Mutations in a minibinder against a Pooideae SPX domain protein

The target is an SPX domain-containing protein from Pooideae, possibly one domain of it: MKFGKWLKRQIEQSLPAWREHFLRYKELKGIVSSAAPPSPAEFVALLEADIDKINAFFIEQEEEFIIRHRELQEAIRRAVEREAAAEVAAIRREMVNFHGEMVLLLNYSSVNYIGLAKILKKYDKRTGAALRLAVVETAVLGQPFFTAEAVSLMVKECEAMMMFPAAAAAASASAGPGEAMAAAAAEQRVFRDTVAALLAMEDVRSGSSTRGRHSLPPLTLPDSDWLRSFQPPSPIPIQTQ

The starting design is a three-helix minibinder of 64 residues: MSSEEFRRRLRELAEKARRSTPHDHKLSIHYQRLMYDIEYGTDEEVEEAAELFLKVLEEVEAAQ

This is the structural model for those sequences.
Amino acid sequence: MKFGKWLKRQIEQSLPAWREHFLRYKELKGIVSSAAPPSPAEFVALLEADIDKINAFFIEQEEEFIIRHRELQEAIRRAVEREAAAEVAAIRREMVNFHGEMVLLLNYSSVNYIGLAKILKKYDKRTGAALRLAVVETAVLGQPFFTAEAVSLMVKECEAMMMFPAAAAAASASAGPGEAMAAAAAEQRVFRDTVAALLAMEDVRSGSSTRGRHSLPPLTLPDSDWLRSFQPPSPIPIQTQ
Amino acid sequence: MSSEEFRRRLRELAEKARRSTPHDHKLSIHYQRLMYDIEYGTDEEVEEAAELFLKVLEEVEAAQ
């Protein structure tokens, strides 16, 4: 399936009101495929408009979700204190719906980022501007629509409230936090070593130096006010399972 | 190893790593990209997506 068709399916699975706020991939693809594609600086400027629109929409939805999250937390807390079992059940059903909407916003973030990466790769193939691709991907990593820190935290808190008694009991019965982290770390190391071995075997078989593209070359930044305002996100410790 | 067998093993390994790692939105994005490229991408696209997924996996581990 071509990426443009895959993207269209993702947009159709989103809320109807969100459709116009996704990356204008088809338009950007037409610009890249034209007889005279724009310069790297011009192309970044075109992307800037889409990225600003995506960020503005994401922030607007995130702000609405922050308010809804607080209201649901307070409502469940009060209903539990009053021992109002029917009220608790109704609020939990509302949490399920809210959880679904937050997951759709995270998918909005994911699909737009993947679309940007694909269109930038298409631009680089057309023009040979590999340095510009790497810079824009790095700059995007600090954008609110990509980091999604508040929404990601609210999703985890909502999941805990929906499934807390059963999920907490299962986690305690399986392993302590230290053992779960050690097992996860061990599995990550096996994955990394296996993938590295598989990639090395594929590189030897092909006899190609194209593997060097995964070690991005030094970058020359485009002269853009948008790129100069970029600020990388800070890591946030997350307690899970 | 054939490209199809390589992709099948990579999918299985990425799925296992994803399940064993605390939820992280950046990891989810690169996982979704990797799954798309395994199914529909060129060998070069799969290799690149796999290395990016590994890089983000290391970042998530370091943030813990």

In the starting model, the binder's second helix lies across a mostly helical site that includes target Trp6, Tyr113, Ile114 and Phe146. The target's N-terminus and its positively charged Lys118 and Lys121 border this patch. The binder's first and third helices also meet a stretch of the target running from Met181 to Arg211. All structures and effects on binding described here come from prediction, not from laboratory measurement.

1. Tyr40→Asn, at the end of the second helix, performs about the same as the starting design in silico. Both side chains rest against target Met1, and asparagine adds a hydrogen bond to its backbone. The binder also shifts, gaining some contacts and losing others, which may offset the new bond. The starting design remains the running best.

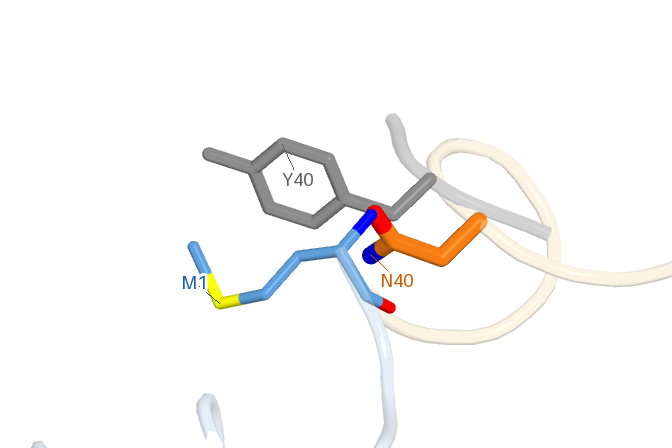
Tyr40→Asn beside target Met1, with the old side chain in gray, the new one in orange and the target in blue. Each close-up shows one of several predicted models, with close polar atoms joined by dashes; the discussion ignores those that don't recur across predictions.

2. Arg33→Glu, in the middle of the second helix, outperforms the starting design in silico and becomes the running best. Arginine lies against target Ile114 but holds a positive charge near target Lys118. Glutamate keeps the Ile114 contact, and the binder adopts a different pose. No salt bridge appears at this position, so relief of repulsion is the likely benefit.

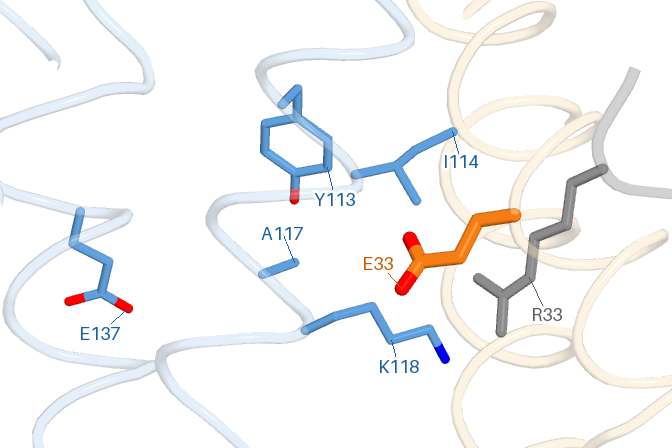
Arg33→Glu with target Tyr113, Ile114, Ala117 and Lys118.

3. With His25→Thr, early in the second helix, the design underperforms the running best by a wide margin in silico. Histidine sits against target Leu106 and Ala148 and hydrogen bonds to target Ser109. A short, branched threonine probably cannot span these partners, although the variant cannot be placed reliably enough to show its contacts. His25 stays.

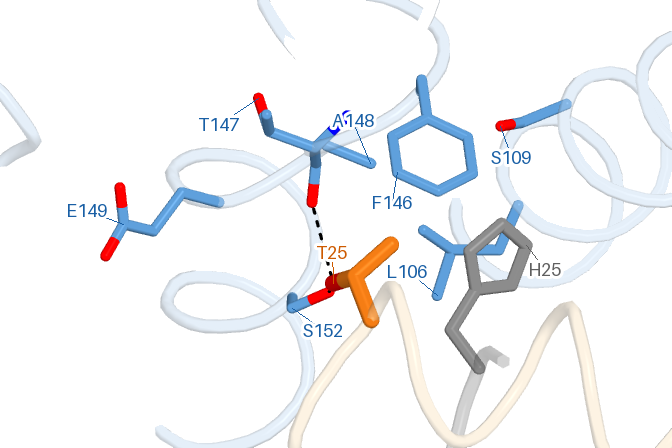
His25→Thr with target Leu106, Ser109, Phe146 and Ala148.

4. Glu48→Leu, in the third helix, underperforms in silico and is dropped. Glutamate forms a salt bridge with target Lys121, whereas leucine only grazes target Arg132. The shifted binder picks up some packing elsewhere, apparently too little to make up for the lost charge pair.

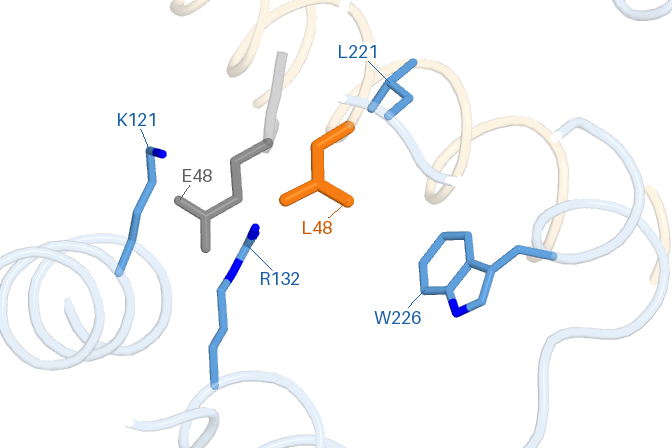
Glu48→Leu with target Lys121, Arg132, Leu221 and Trp226.

5. Tyr40→Asn, now made alongside Glu33, outperforms the running best in silico and is carried forward. As before, asparagine keeps the contact with target Met1 and adds a hydrogen bond to its backbone, but this time the binder takes a different pose. Since the local chemistry matches variant 1, the value of this mutation seems to depend on the rest of the interface.

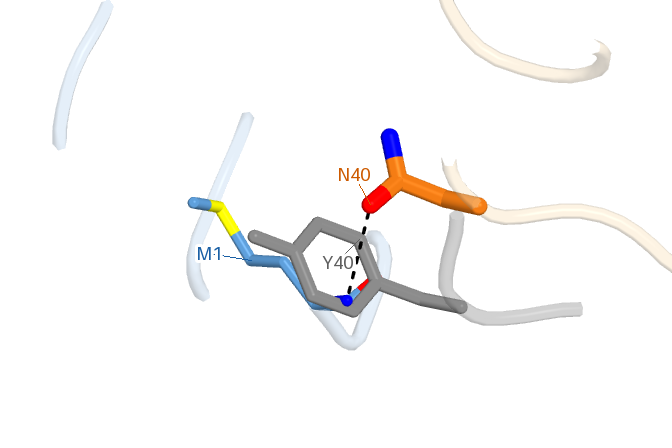
Tyr40→Asn next to target Met1.

6. Glu51→Lys, in the third helix, leaves computed performance about level and is not kept. Glutamate leans on target Leu199, while lysine finds no lasting partner, and binder Leu57 loses touch with target Gln188. Tolerance of a full charge reversal suggests that position 51 contributes little.

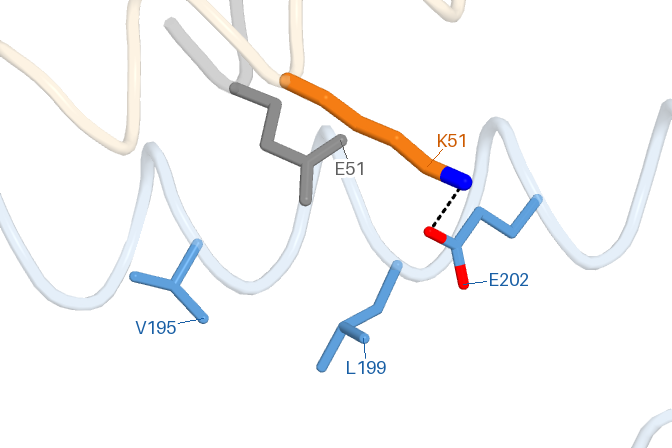
Glu51→Lys with target Val195, Leu199 and Glu202.

7. Ala50→Leu, also in the third helix, roughly ties with the running best in silico. Alanine only brushes target Val195, and the larger leucine settles against both Val195 and Leu199. Meanwhile binder Leu54 and Glu58 lose their contacts with target Arg192, so one patch of packing may simply replace another. Ala50 is retained.

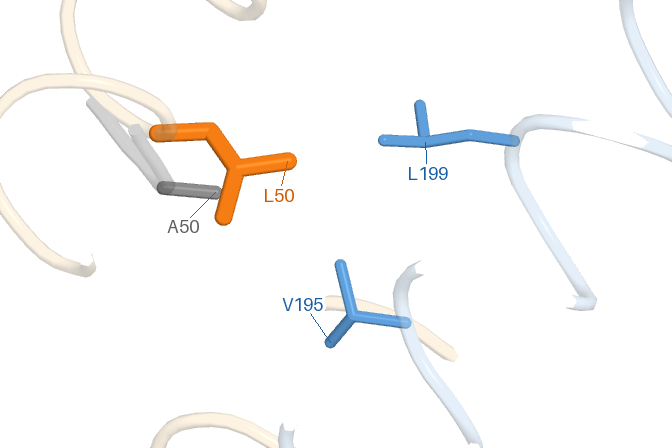
Ala50→Leu with target Val195 and Leu199.

8. Near the end of the third helix, Glu61→Lys underperforms in silico and is set aside. Glutamate makes a salt bridge with target Arg192, but lysine shares the arginine's charge and holds no stable contact. Losing the pair plausibly explains the decline, though contacts along the binder's first and third helices also rearrange.

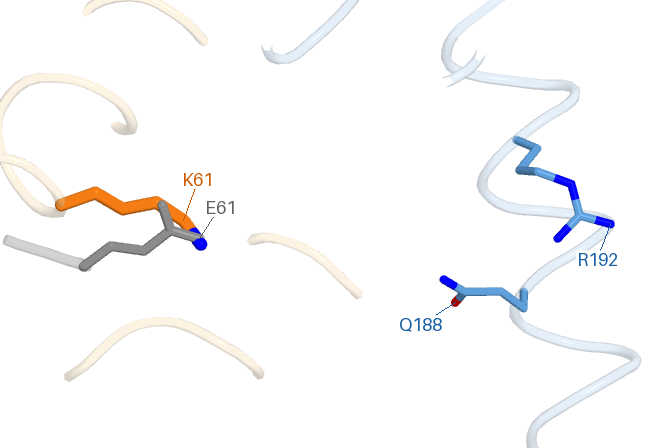
Glu61→Lys with target Gln188 and Arg192.

9. Thr21→Tyr, in the loop between the first two helices, strongly outperforms the running best in silico and joins Glu33 and Asn40. Threonine hydrogen bonds to target Gln188, yet tyrosine has no consistent partner, so its own contacts do not explain the gain. The effect may be indirect. In the shifted pose, binder His23 packs against and hydrogen bonds to target Glu159, while the third helix gives up contacts with target Gln188 and Arg192.

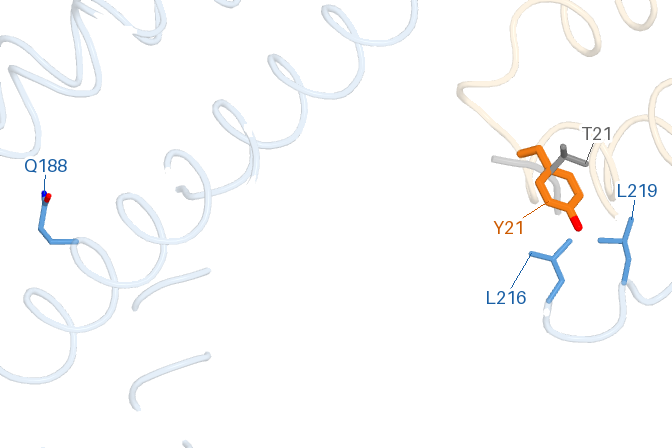
Thr21→Tyr with target Gln188, Leu216 and Leu219.

10. Gln32→Phe, in the second helix, heavily underperforms the new running best in silico and is discarded. Glutamine fits against target Trp6 and Ile114. Phenylalanine loses the tryptophan and scarcely reaches the isoleucine, and the binder sits differently. Although these neighbors are hydrophobic, the space beside them may suit a slim, flexible side chain better than a rigid ring.

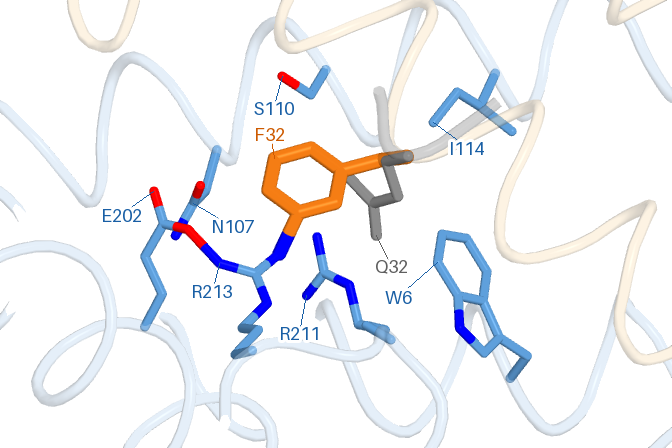
Gln32→Phe with target Trp6, Asn107, Ser110 and Ile114.

11. The His25→Asn variant underperforms severely in silico. Asparagine keeps the contact with target Ala148 and hydrogen bonds to the backbone of target Phe146, but it loses Leu106 and Ser109. Binder His23 also stops packing against target Glu159. Taken with the threonine result, this suggests that a small polar group cannot replace a ring that both fills space and hydrogen bonds. His25 again stays.

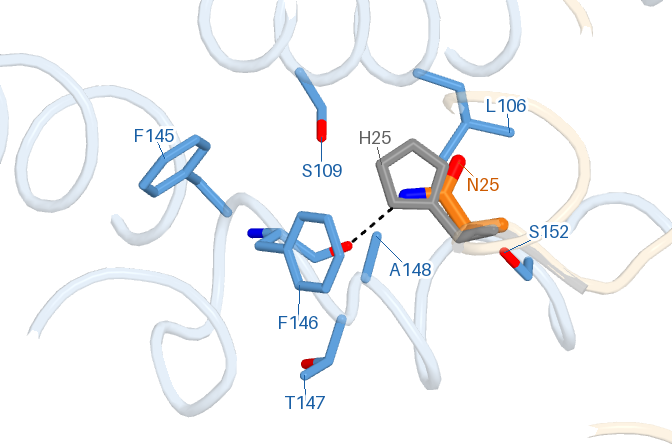
His25→Asn with target Leu106, Ser109, Phe146 and Ala148, the old binder overlaid on the new pose.

12. Arg9→Tyr, in the first helix, makes no appreciable difference in silico and is not adopted. The modelled pose changes, but neither side chain engages the target persistently, which is consistent with a position outside the working interface.

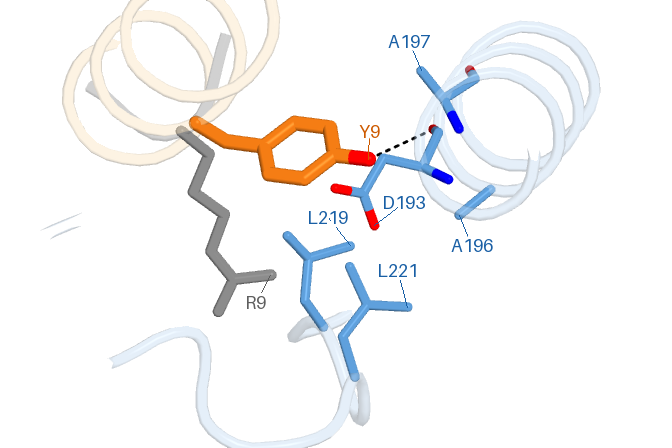
Arg9→Tyr with target Asp193, Ala196, Ala197 and Leu219, the old binder overlaid on the new pose.

13. Asp37→Gln, late in the second helix, greatly underperforms in silico and is rejected. Aspartate forms a salt bridge with target Lys118, while neutral glutamine has no settled contact. Neighboring binder Tyr36 loses its packing against the same lysine, so the charge pair may also hold Lys118 in place for the ring. New contacts with target Gln188, Phe191 and Val195 evidently do not compensate.

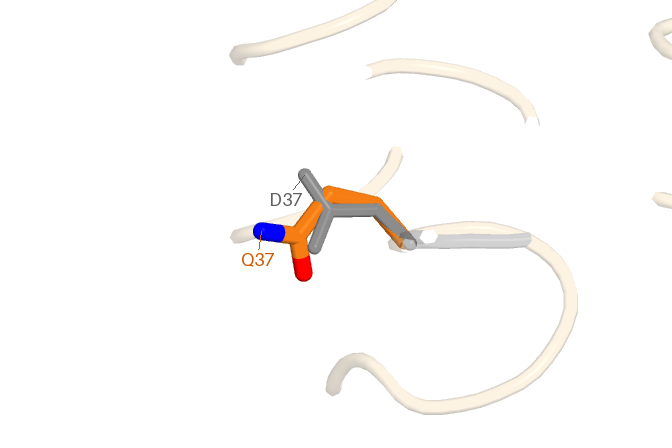
Asp37→Gln with the old binder overlaid on the new pose and no target residue near enough to draw.

14. Gly41→Thr, in the loop after the second helix, is on a par with the running best in silico. Glycine has no regular target contact, and threonine only skims target Lys118. The loop seems to accept a side chain without profiting from it, and Gly41 remains.

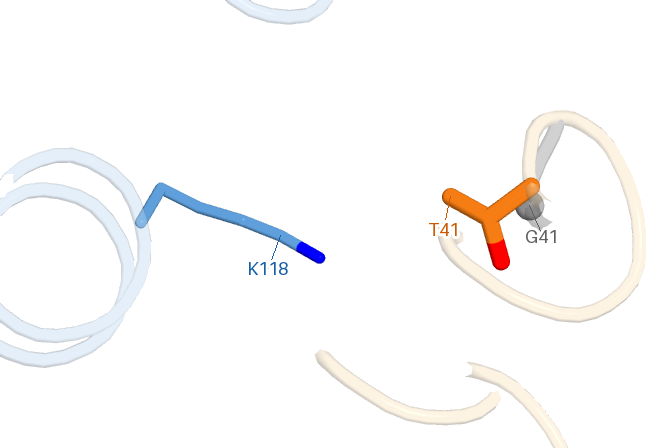
Gly41→Thr near target Lys118, the old binder overlaid on the new pose.

15. In silico, Asp37→Phe underperforms by a large margin, so Asp37 is kept. The salt bridge to target Lys118 gives way to a glancing touch, and binder Tyr36 again loses that lysine. Binder Glu45 now pairs with Lys118 without rescuing the design. The polar and aromatic replacements together point to a need for negative charge at position 37 itself.

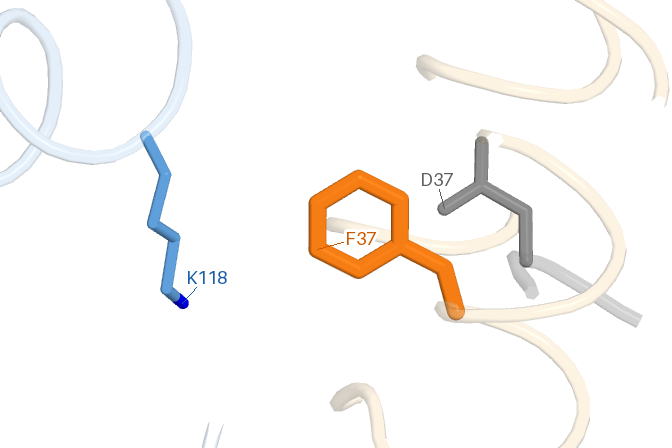
Asp37→Phe beside target Lys118.

16. Ser20→Ile, at the end of the first helix, roughly matches the running best in silico and is not carried forward. Serine has no stable partner, whereas isoleucine lies against target Phe191. As in variant 7, extra hydrophobic contact with this stretch of the target brings no clear predicted benefit.

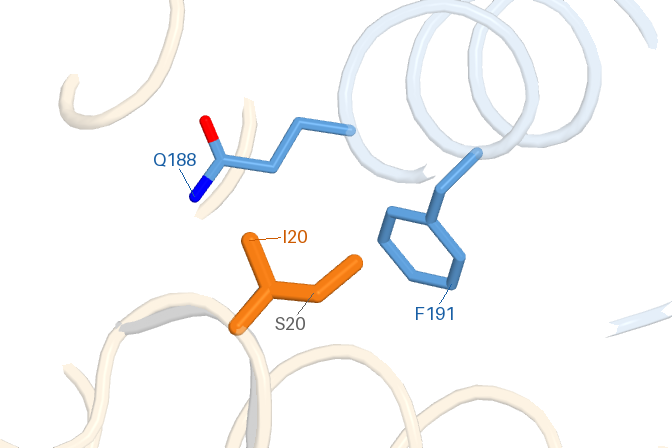
Ser20→Ile with target Gln188 and Phe191, the old binder overlaid on the new pose.

17. Computed performance holds about steady with Glu45→Asn, early in the third helix, and the running best is unchanged. Glutamate forms a salt bridge with target Lys121, which asparagine hardly reaches. Binder Glu48 also pairs with that lysine in the running best, which may make the bridge from position 45 dispensable.

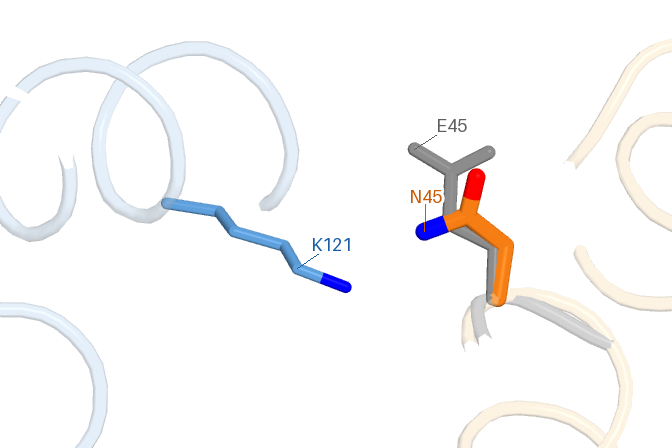
Glu45→Asn near target Lys121, the old binder overlaid on the new pose.

The best design overall is variant 9, which carries Thr21→Tyr/Arg33→Glu/Tyr40→Asn. It far outperforms the starting design in silico, and its interface is predicted with confidence.

Its sequence is: MSSEEFRRRLRELAEKARRSYPHDHKLSIHYQELMYDIENGTDEEVEEAAELFLKVLEEVEAAQ

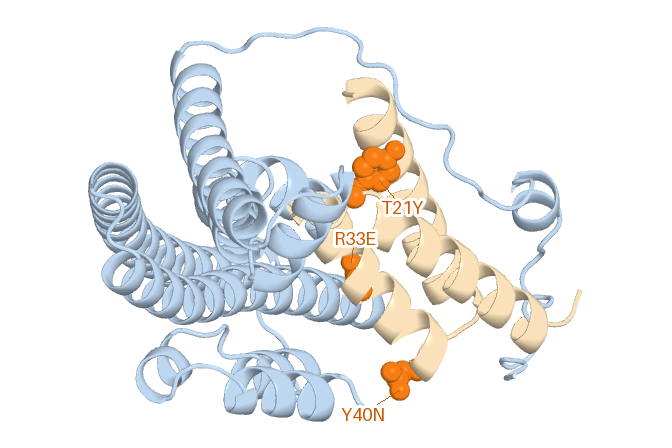
The final complex, with the target in pale blue, the binder in pale orange and the side chains that differ from the start as orange spheres.

Against this target, the predictions favor an interface carried by the binder's second helix. Position 25 does best with histidine, which reaches target Leu106, Ser109 and Ala148 together, and position 32 prefers glutamine to phenylalanine beside target Trp6 and Ile114. Binder Lys26, Ile29 and His30 cover target Tyr113 and Phe146 between them, while binder Tyr36 combines aromatic packing with hydrogen bonds to the backbone of target Met1 and Phe3. These four binder positions are never varied, so their importance is inferred from the structure alone.

Around the target's lysines, the predictions favor acidic side chains: binder Asp37 paired with target Lys118, binder Glu48 paired with target Lys121, and glutamate instead of arginine at position 33. With Glu33 present, they also favor Asn40, whose amide bonds to the target's N-terminal backbone. Tyr21 is favored in the first loop, possibly through a pose that brings binder His23 to target Glu159.

The changes to avoid are small polar replacements for His25, a bulky ring at position 32, positive charge at position 33, and loss of the acid at position 37 or 48. Lysine at position 61 is also disfavored where tested, although binder Glu61 ends up against target Leu219 instead of Arg192. Added hydrophobic packing on target Phe191, Val195 or Leu199 offers no clear gain in predicted binding.